Client: The target is a metallohydrolase from Pseudomonadota.

Target sequence: MAAKVTFFQVGNGDMTLVRLADTQGTSILTDVHIRSAADDPKDDTPDVASALRNRLKYDNNDRPFVDVFMLSHPDQDHCGGLRKHFWLGRPEDYPDDHLKRSEKRIIIRELWSSPLIFRRRSKNHTLCEDAQAFNTEARRRVKYWREHGYAFSGNRIR

Starting minibinder sequence: NDDASDLTGVEVEIENLTGPPQISRGRAEFVDGRATVRITVIQENGRPAIVTVVVDVLESGDLFIRFSADASEPLEVEVRIRLIRRRN

Computed backbone of the complex, before any changes:
């Protein structure tokens, strides 16, 4: 198996993009920690969002996408920036087509919940808003699957 | 045929794409269905970083592969993974 693996500079937390050496260039993003807009906007801290978008493919509607997004667990360090940079909703409701590529939210073709549930954060932790948004979108895709018996890109979950 | 029970380990080859050109190899055996390979690469700033590759054998017989690194700056590598099987 061959792949290009990009480790983004995110400070605390993880953000890893895997691009397979297959014919489609399958992209798998594990976790995201893109600091909120309140993060030092005057700082030249690496623009991780741009670095990510520069490595992504675009679909026939000129929308950026990852083939798979996986959240290892719902901590803030692993899902920060999810709502801001990714489209969490139905593909037909995508609102960013009028924006330039750097401003468009990234489509997640297939969501994966982590198969490694052995160590979940079970301690004194209320889910952050990004983790709540992940769970809401995950539930939407499960409902879609139950109602239709299949799911297309943007509506799939595992 | 064989199933995942034949697997004894993995060999990982890493080619550094962002720092000084370098190809490194590591090998690990599966212990309780998990093999972990750690390979040091040199970042653009000259500091070392450890790339960790974890391979889990799932109950289905599928492999689940995870990548991590303790890099202080963006790091990009090309990874090749080869499975090692018991023969003879």
């Amino acid at each position: 198996m061959a792949a290009k693996v990009t480790f983004f500079q995110v400070g605390n937390g993880d953000m890893t993009l895997v691009r397979l050496a297959d014919t489609q260039g399958t992209s798998i993003l594990t976790d995201v920690h893109i600091r909120s807009a309140a993060d030092d906007p005057k700082d030249d801290t690496p623009d991780v969002a741009s670095a990510l978008r520069n490595r992504l493919k675009y679909d026939n509607n000129d929308r950026p996408f990852v083939d798979v997004f996986m959240l290892s667990h719902p901590d803030q360090d692993h899902c920060g920036g999810l709502r801001k940079h990714f489209w969490l909703g139905r593909p037909e409701d995508y609102p960013d087509d009028h924006l330039k590529r750097s401003e468009k939210r990234i489509i997640i073709r297939e969501l994966w919940s982590s198969p490694l549930i052995f160590r979940r954060r079970s301690k004194n932790h209320t889910l952050c808003e990004d983790a709540q948004a992940f769970n809401t979108e995950a539930r939407r895709r499960v409902k879609y699957w139950r109602e239709h018996g299949y799911a297309f890109s943007g509506n799939r979950i595992r | 045929n064989d199933d995942a029970s034949d697997l004894t380990g993995v060999e990982v080859e890493i080619e550094n794409l962002t720092g000084p050109p370098q190809i490194s190899r590591g090998r690990a055996e599966f212990v309780d269905g998990r093999a972990t390979v750690r390979i040091t690469v040199i970042q653009e700033n000259g500091r070392p970083a450890i790339v960790t590759v974890v391979v889990d054998v799932l109950e289905s017989g599928d492999l689940f592969i995870r990548f991590s690194a303790d890099a202080s700056e963006p790091l990009e590598v090309e990874v090749r993974i080869r499975l090692i099987r018991r023969r003879n």

Consultant: All structures and binding effects here are computed predictions, not experimental measurements.

Client: Are the binder mutations Val51Phe and Glu73Asp tolerated without loss of affinity?

Consultant: Yes, predicted affinity is essentially unchanged, so the starting design stays. The larger Phe51 reaches target Val5 as well as Phe7, but binder Phe67 loses Phe7 and Val79 shifts from target Val5 to Ala3. Hydrophobic packing seems redistributed rather than improved. Loop position 73 only grazes the target with either acid.

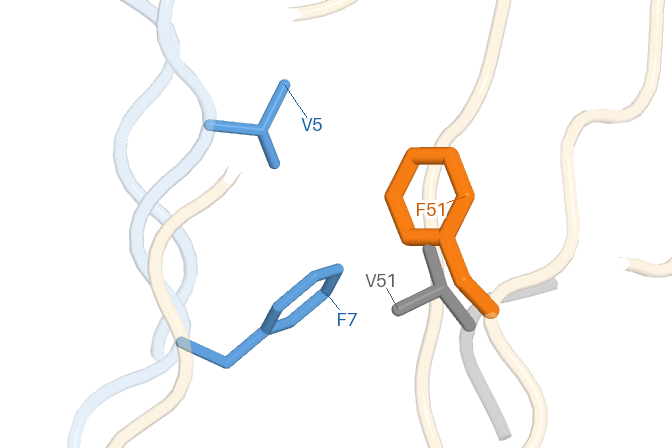
Val51Phe beside target Val5 and Phe7, with the old side chain gray, the new one orange and target residues blue. Throughout, dashed lines are the polar contacts of just the one model drawn; the text goes by what most predictions agree on, which may be fewer bonds.

Client: If the binder carried Phe64Tyr and Leu75Tyr, would binding get stronger?

Consultant: No, it is predicted to weaken. Phe64 rests against target Met70 and Trp112, whereas the more polar Tyr64 only brushes Trp112. Tyr75 keeps leucine's backbone hydrogen bond and packing with target Phe7. Either added hydroxyl could suit these greasy surfaces poorly.

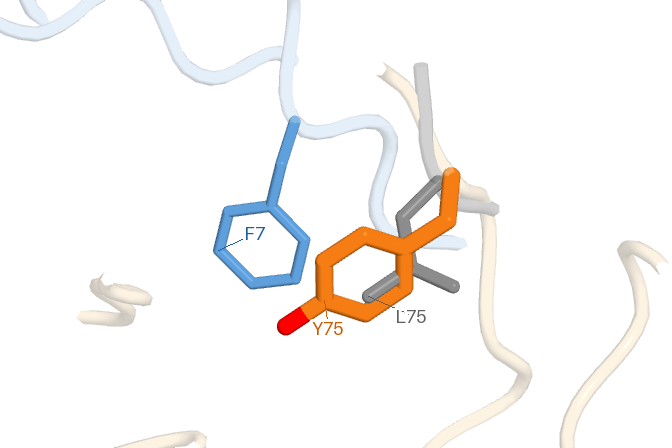
Leu75Tyr beside target Phe7.

Client: Classify the effect of Leu75Ile with Glu76Asp on binding: increased, decreased or unchanged?

Consultant: Decreased, by prediction. Both positions lie on strand 6, which pairs with a target strand. Ile75 retains the contacts with target Phe7, though it branches closer to the backbone. Glu76 forms salt bridges to target Arg19 and Arg55; the shorter Asp76 reaches only Arg55. This variant cannot separate the two effects.

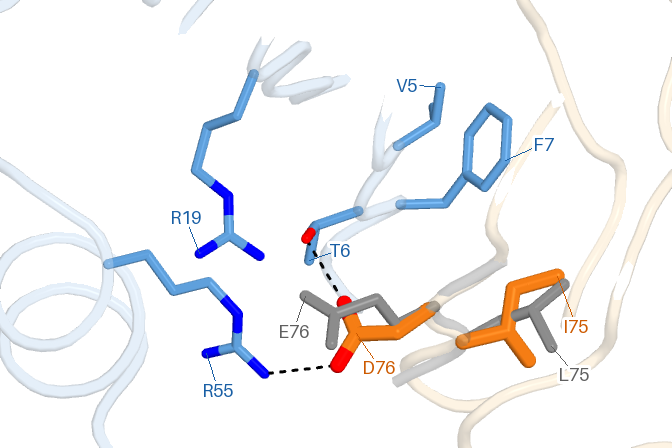
Glu76Asp and Leu75Ile with target Val5, Thr6, Phe7, Arg19 and Arg55.

Client: Should Phe64Tyr with Glu78Ile be considered a downgrade from the best design so far?

Consultant: No, it is a lateral move in the predictions and is not kept. Tyr64 holds target Met70 but gives up Trp112, while Ile78, like the glutamate, hardly meets target Ala3 and Lys4. Tyr64 can evidently be accommodated, which casts suspicion on Leu75Tyr in the earlier pair.

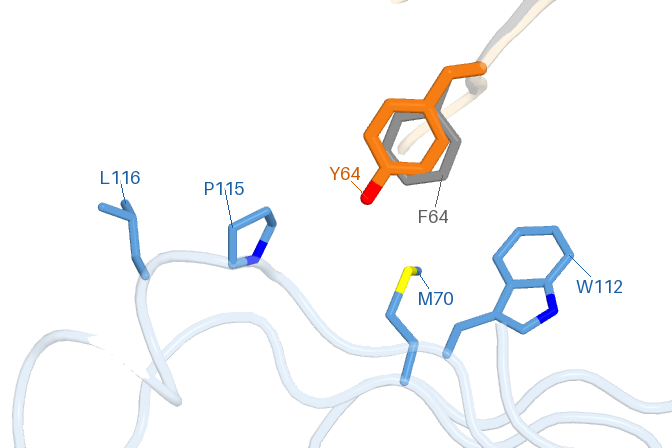
Phe64Tyr with target Met70, Trp112, Pro115 and Leu116.

Client: Are Phe67Trp and Val79Phe tolerated?

Consultant: No, predicted affinity falls. Trp67, on strand 5, still covers target Val5, Phe7 and Val18, and Phe79 still packs against Val5, so the added bulk finds no new partners. Binder Leu17 also loses target Lys4. Two enlarged side chains may crowd the same patch.

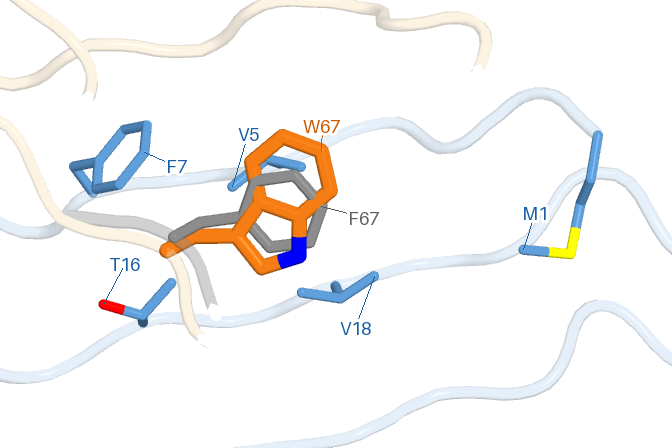
Phe67Trp with target Met1, Val5, Phe7, Thr16 and Val18.

Client: Would Asp62Glu with Ala71His strengthen binding?

Consultant: Yes, it is predicted to get stronger, and this becomes the best design so far. Neither original residue has a steady target contact. The longer Glu62 reaches target Arg158 for a salt bridge, and the His71 ring, in a loop, lies against target Phe7 and Phe8. Either or both could explain the gain.

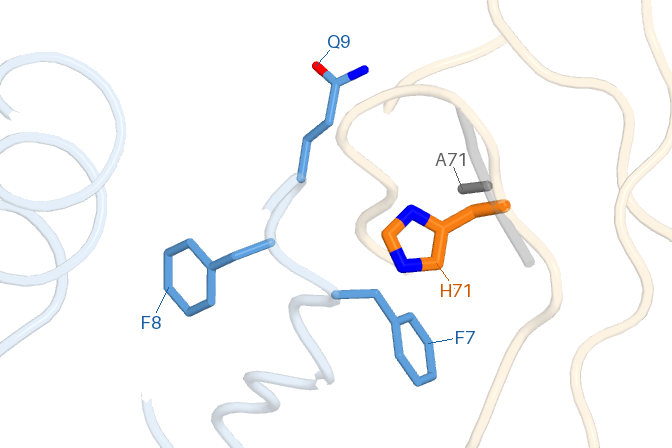
Ala71His with target Phe7, Phe8 and Gln9.

Client: How would you classify the effect of Glu76Asn with Val77Ala?

Consultant: Predicted binding is sharply decreased, and the binder can no longer be placed reliably on the target. Glu76 had hydrogen-bonded to target Thr6 and paired with both arginines, while Val77 made a backbone hydrogen bond to target Val5. Losing charge and a strand-favoring valine together may undermine the strand pairing.

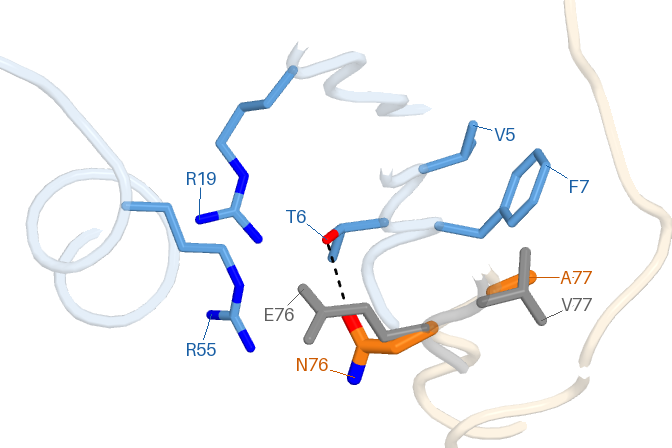
Glu76Asn and Val77Ala with target Val5, Thr6, Phe7, Arg19 and Arg55.

Client: Is Ile42Thr with Pro74Glu a downgrade?

Consultant: No, it is a predicted upgrade, and both mutations are carried forward. In the loop before strand 6, Glu74 trades proline's packing on target Gln9 for a salt bridge to target Arg55, on a helix. Position 42 makes no lasting target contact either way, so the new charge pair is the likelier cause, though it is not isolated.

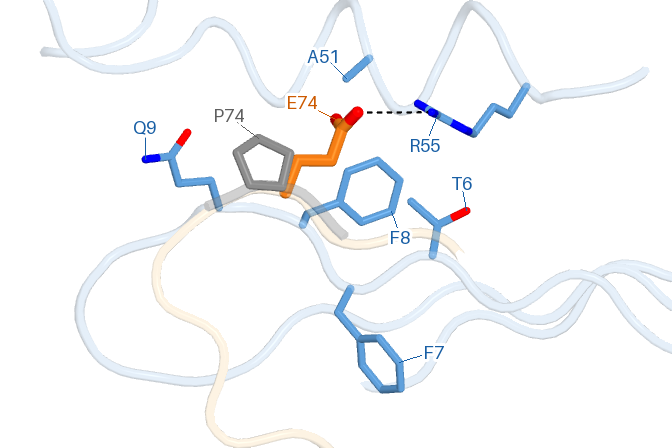
Pro74Glu with target Thr6, Phe7, Phe8, Gln9, Ala51 and Arg55.

Client: Can the binder take Pro21Asp and Glu78Asn without losing affinity?

Consultant: No, the predicted loss is large. Loop position 21 stays clear of the target, and Asn78 now packs against target Lys4 as binder Leu17 lets go of it. These small shifts hardly explain the drop. Losing a loop proline, or putting asparagine in a strand, might unsettle the binder's fold.

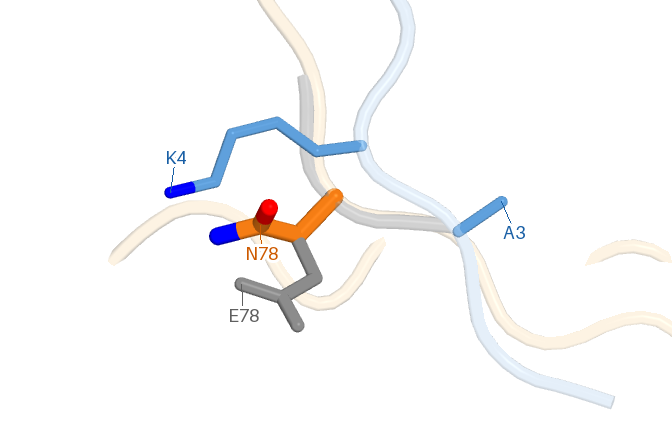
Glu78Asn with target Ala3 and Lys4.

Client: With Ile65Phe and Glu76Gln, would binding get stronger?

Consultant: No, predicted binding stays about the same, and neither is kept. Phe65 packs against target Met1, which isoleucine only skims. Gln76 loses both salt bridges but keeps the hydrogen bond to target Thr6 and adds packing on Lys4. The charge at 76 thus seems dispensable here, perhaps offset by new packing.

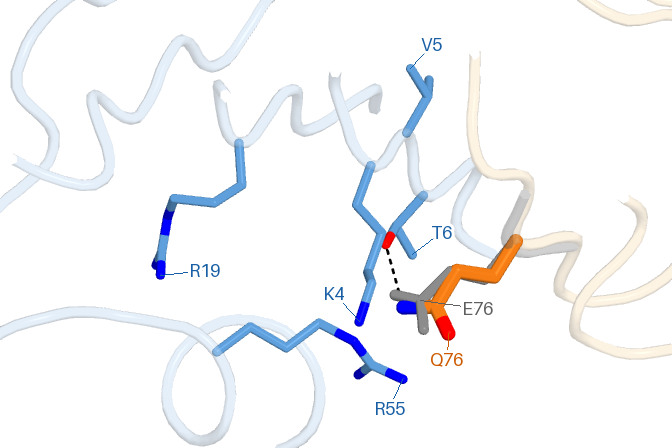
Glu76Gln with target Lys4, Val5, Thr6, Arg19 and Arg55.

Client: Do Phe67Val and Glu74Gln leave binding increased, decreased or unchanged?

Consultant: About unchanged in the predictions, so the best design so far stands. Val67 keeps target Val5 and Phe7 but falls short of Val18, and binder Val51 and Phe64 lose their packing too. Gln74 swaps the Arg55 salt bridge for contact with target Thr6 and Phe8, which may compensate.

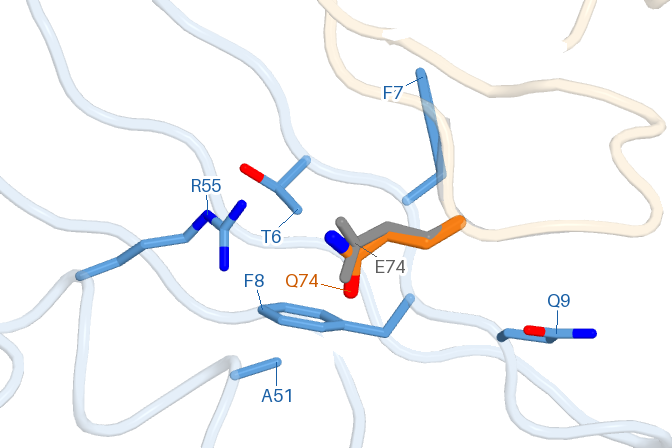
Glu74Gln with target Thr6, Phe7, Phe8, Gln9, Ala51 and Arg55.

Client: Should Ser72Arg with Val79Leu count as a downgrade?

Consultant: Yes, a large predicted downgrade. Arg72 preserves the backbone hydrogen bond to target Gln9. Leu79 keeps its backbone bond to target Ala3 but loses valine's packing on Val5, and binder Leu17 leaves target Lys4. Leucine's shape may fit poorly, although the added positive charge could also matter.

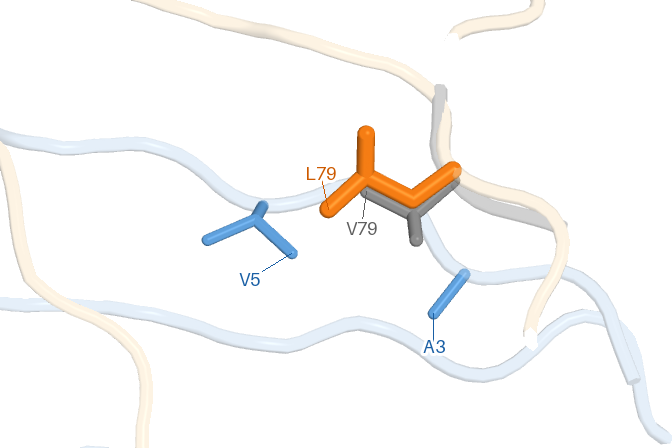
Val79Leu with target Ala3 and Val5.

Client: Is Val79Leu tolerated when paired with Leu75Ser?

Consultant: No, predicted affinity drops steeply. Ser75 keeps the backbone bond to target Phe7 but is too small and polar to pack against its ring. Leu79 again misses target Val5, while binder Leu17 and Ile81 lose packing on target Lys4 and Met1. Backbone pairing seems insufficient without side-chain support.

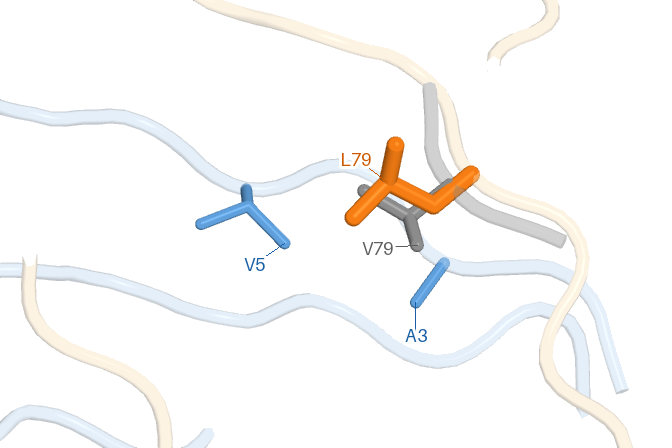
Val79Leu beside target Ala3 and Val5.

Client: Would Ala69Val with Glu76Asp make binding stronger?

Consultant: No, it is expected to stay about level, so neither is adopted. Val69 packs against target Phe7 as alanine does, and binder Val77 gains packing on target Val5. Asp76 again keeps target Thr6 and Arg55 without Arg19. This hints that Leu75Ile drove the earlier loss, though the background now differs.

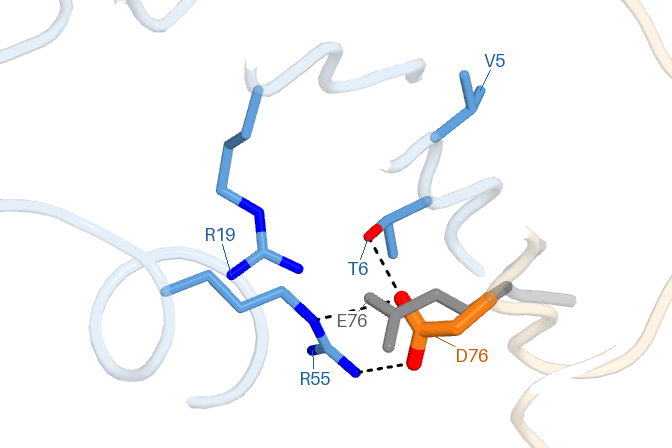
Glu76Asp with target Val5, Thr6, Arg19 and Arg55.

Client: How would you classify the effect of Ile65Pro with Glu73Ser?

Consultant: Predicted binding is increased, and both are kept. Pro65, on strand 5, packs against target Met1 where isoleucine made only glancing contact. Ser73, like the glutamate, just brushes target Phe7 and Gln9. Phe65 also reached Met1 with no net gain, so contacts alone do not explain this result.

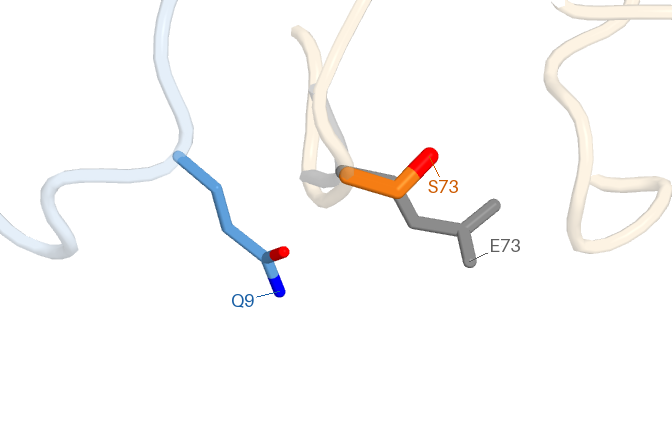
Glu73Ser beside target Gln9.

Client: Which design is best overall?

Consultant: That variant, which is predicted to bind far better than the start, with a confidently modelled interface. It carries Ile42Thr, Asp62Glu, Ile65Pro, Ala71His, Glu73Ser and Pro74Glu, although Glu62's salt bridge is no longer among its steady contacts.

Final sequence: NDDASDLTGVEVEIENLTGPPQISRGRAEFVDGRATVRITVTQENGRPAIVTVVVDVLESGELFPRFSADHSSELEVEVRIRLIRRRN

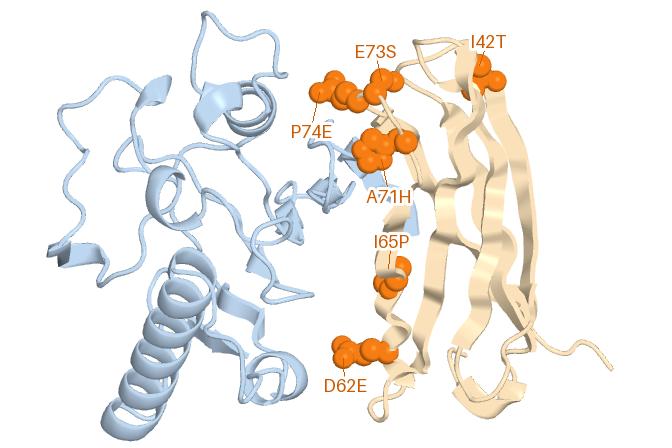
The final complex, with the target pale blue, the binder pale orange and side chains that differ from the start as orange spheres.

Client: What does this target want from a binder?

Consultant: The predictions favor a strand whose backbone pairs with target Phe7, Val5, Ala3 and Met1 through binder positions 75, 77, 79 and 81. They favor keeping leucine at 75 and valine at 79, since every variant altering either fares worse, though always alongside another mutation. Binder Val51, Phe67 and Ala69 add hydrophobic cover around target Phe7, and Phe64 covers target Met70 and Trp112, with some latitude at each.

Position 76 suits a polar side chain that hydrogen-bonds to target Thr6: glutamate, or in some settings glutamine or aspartate. At the edges, the favored design has His71 against target Phe7 and Phe8, Glu74 by target Arg55, and Pro65 against target Met1.

The predictions argue against enlarging 67 and 79 together, and against the variants that put serine, asparagine or alanine into the pairing strand.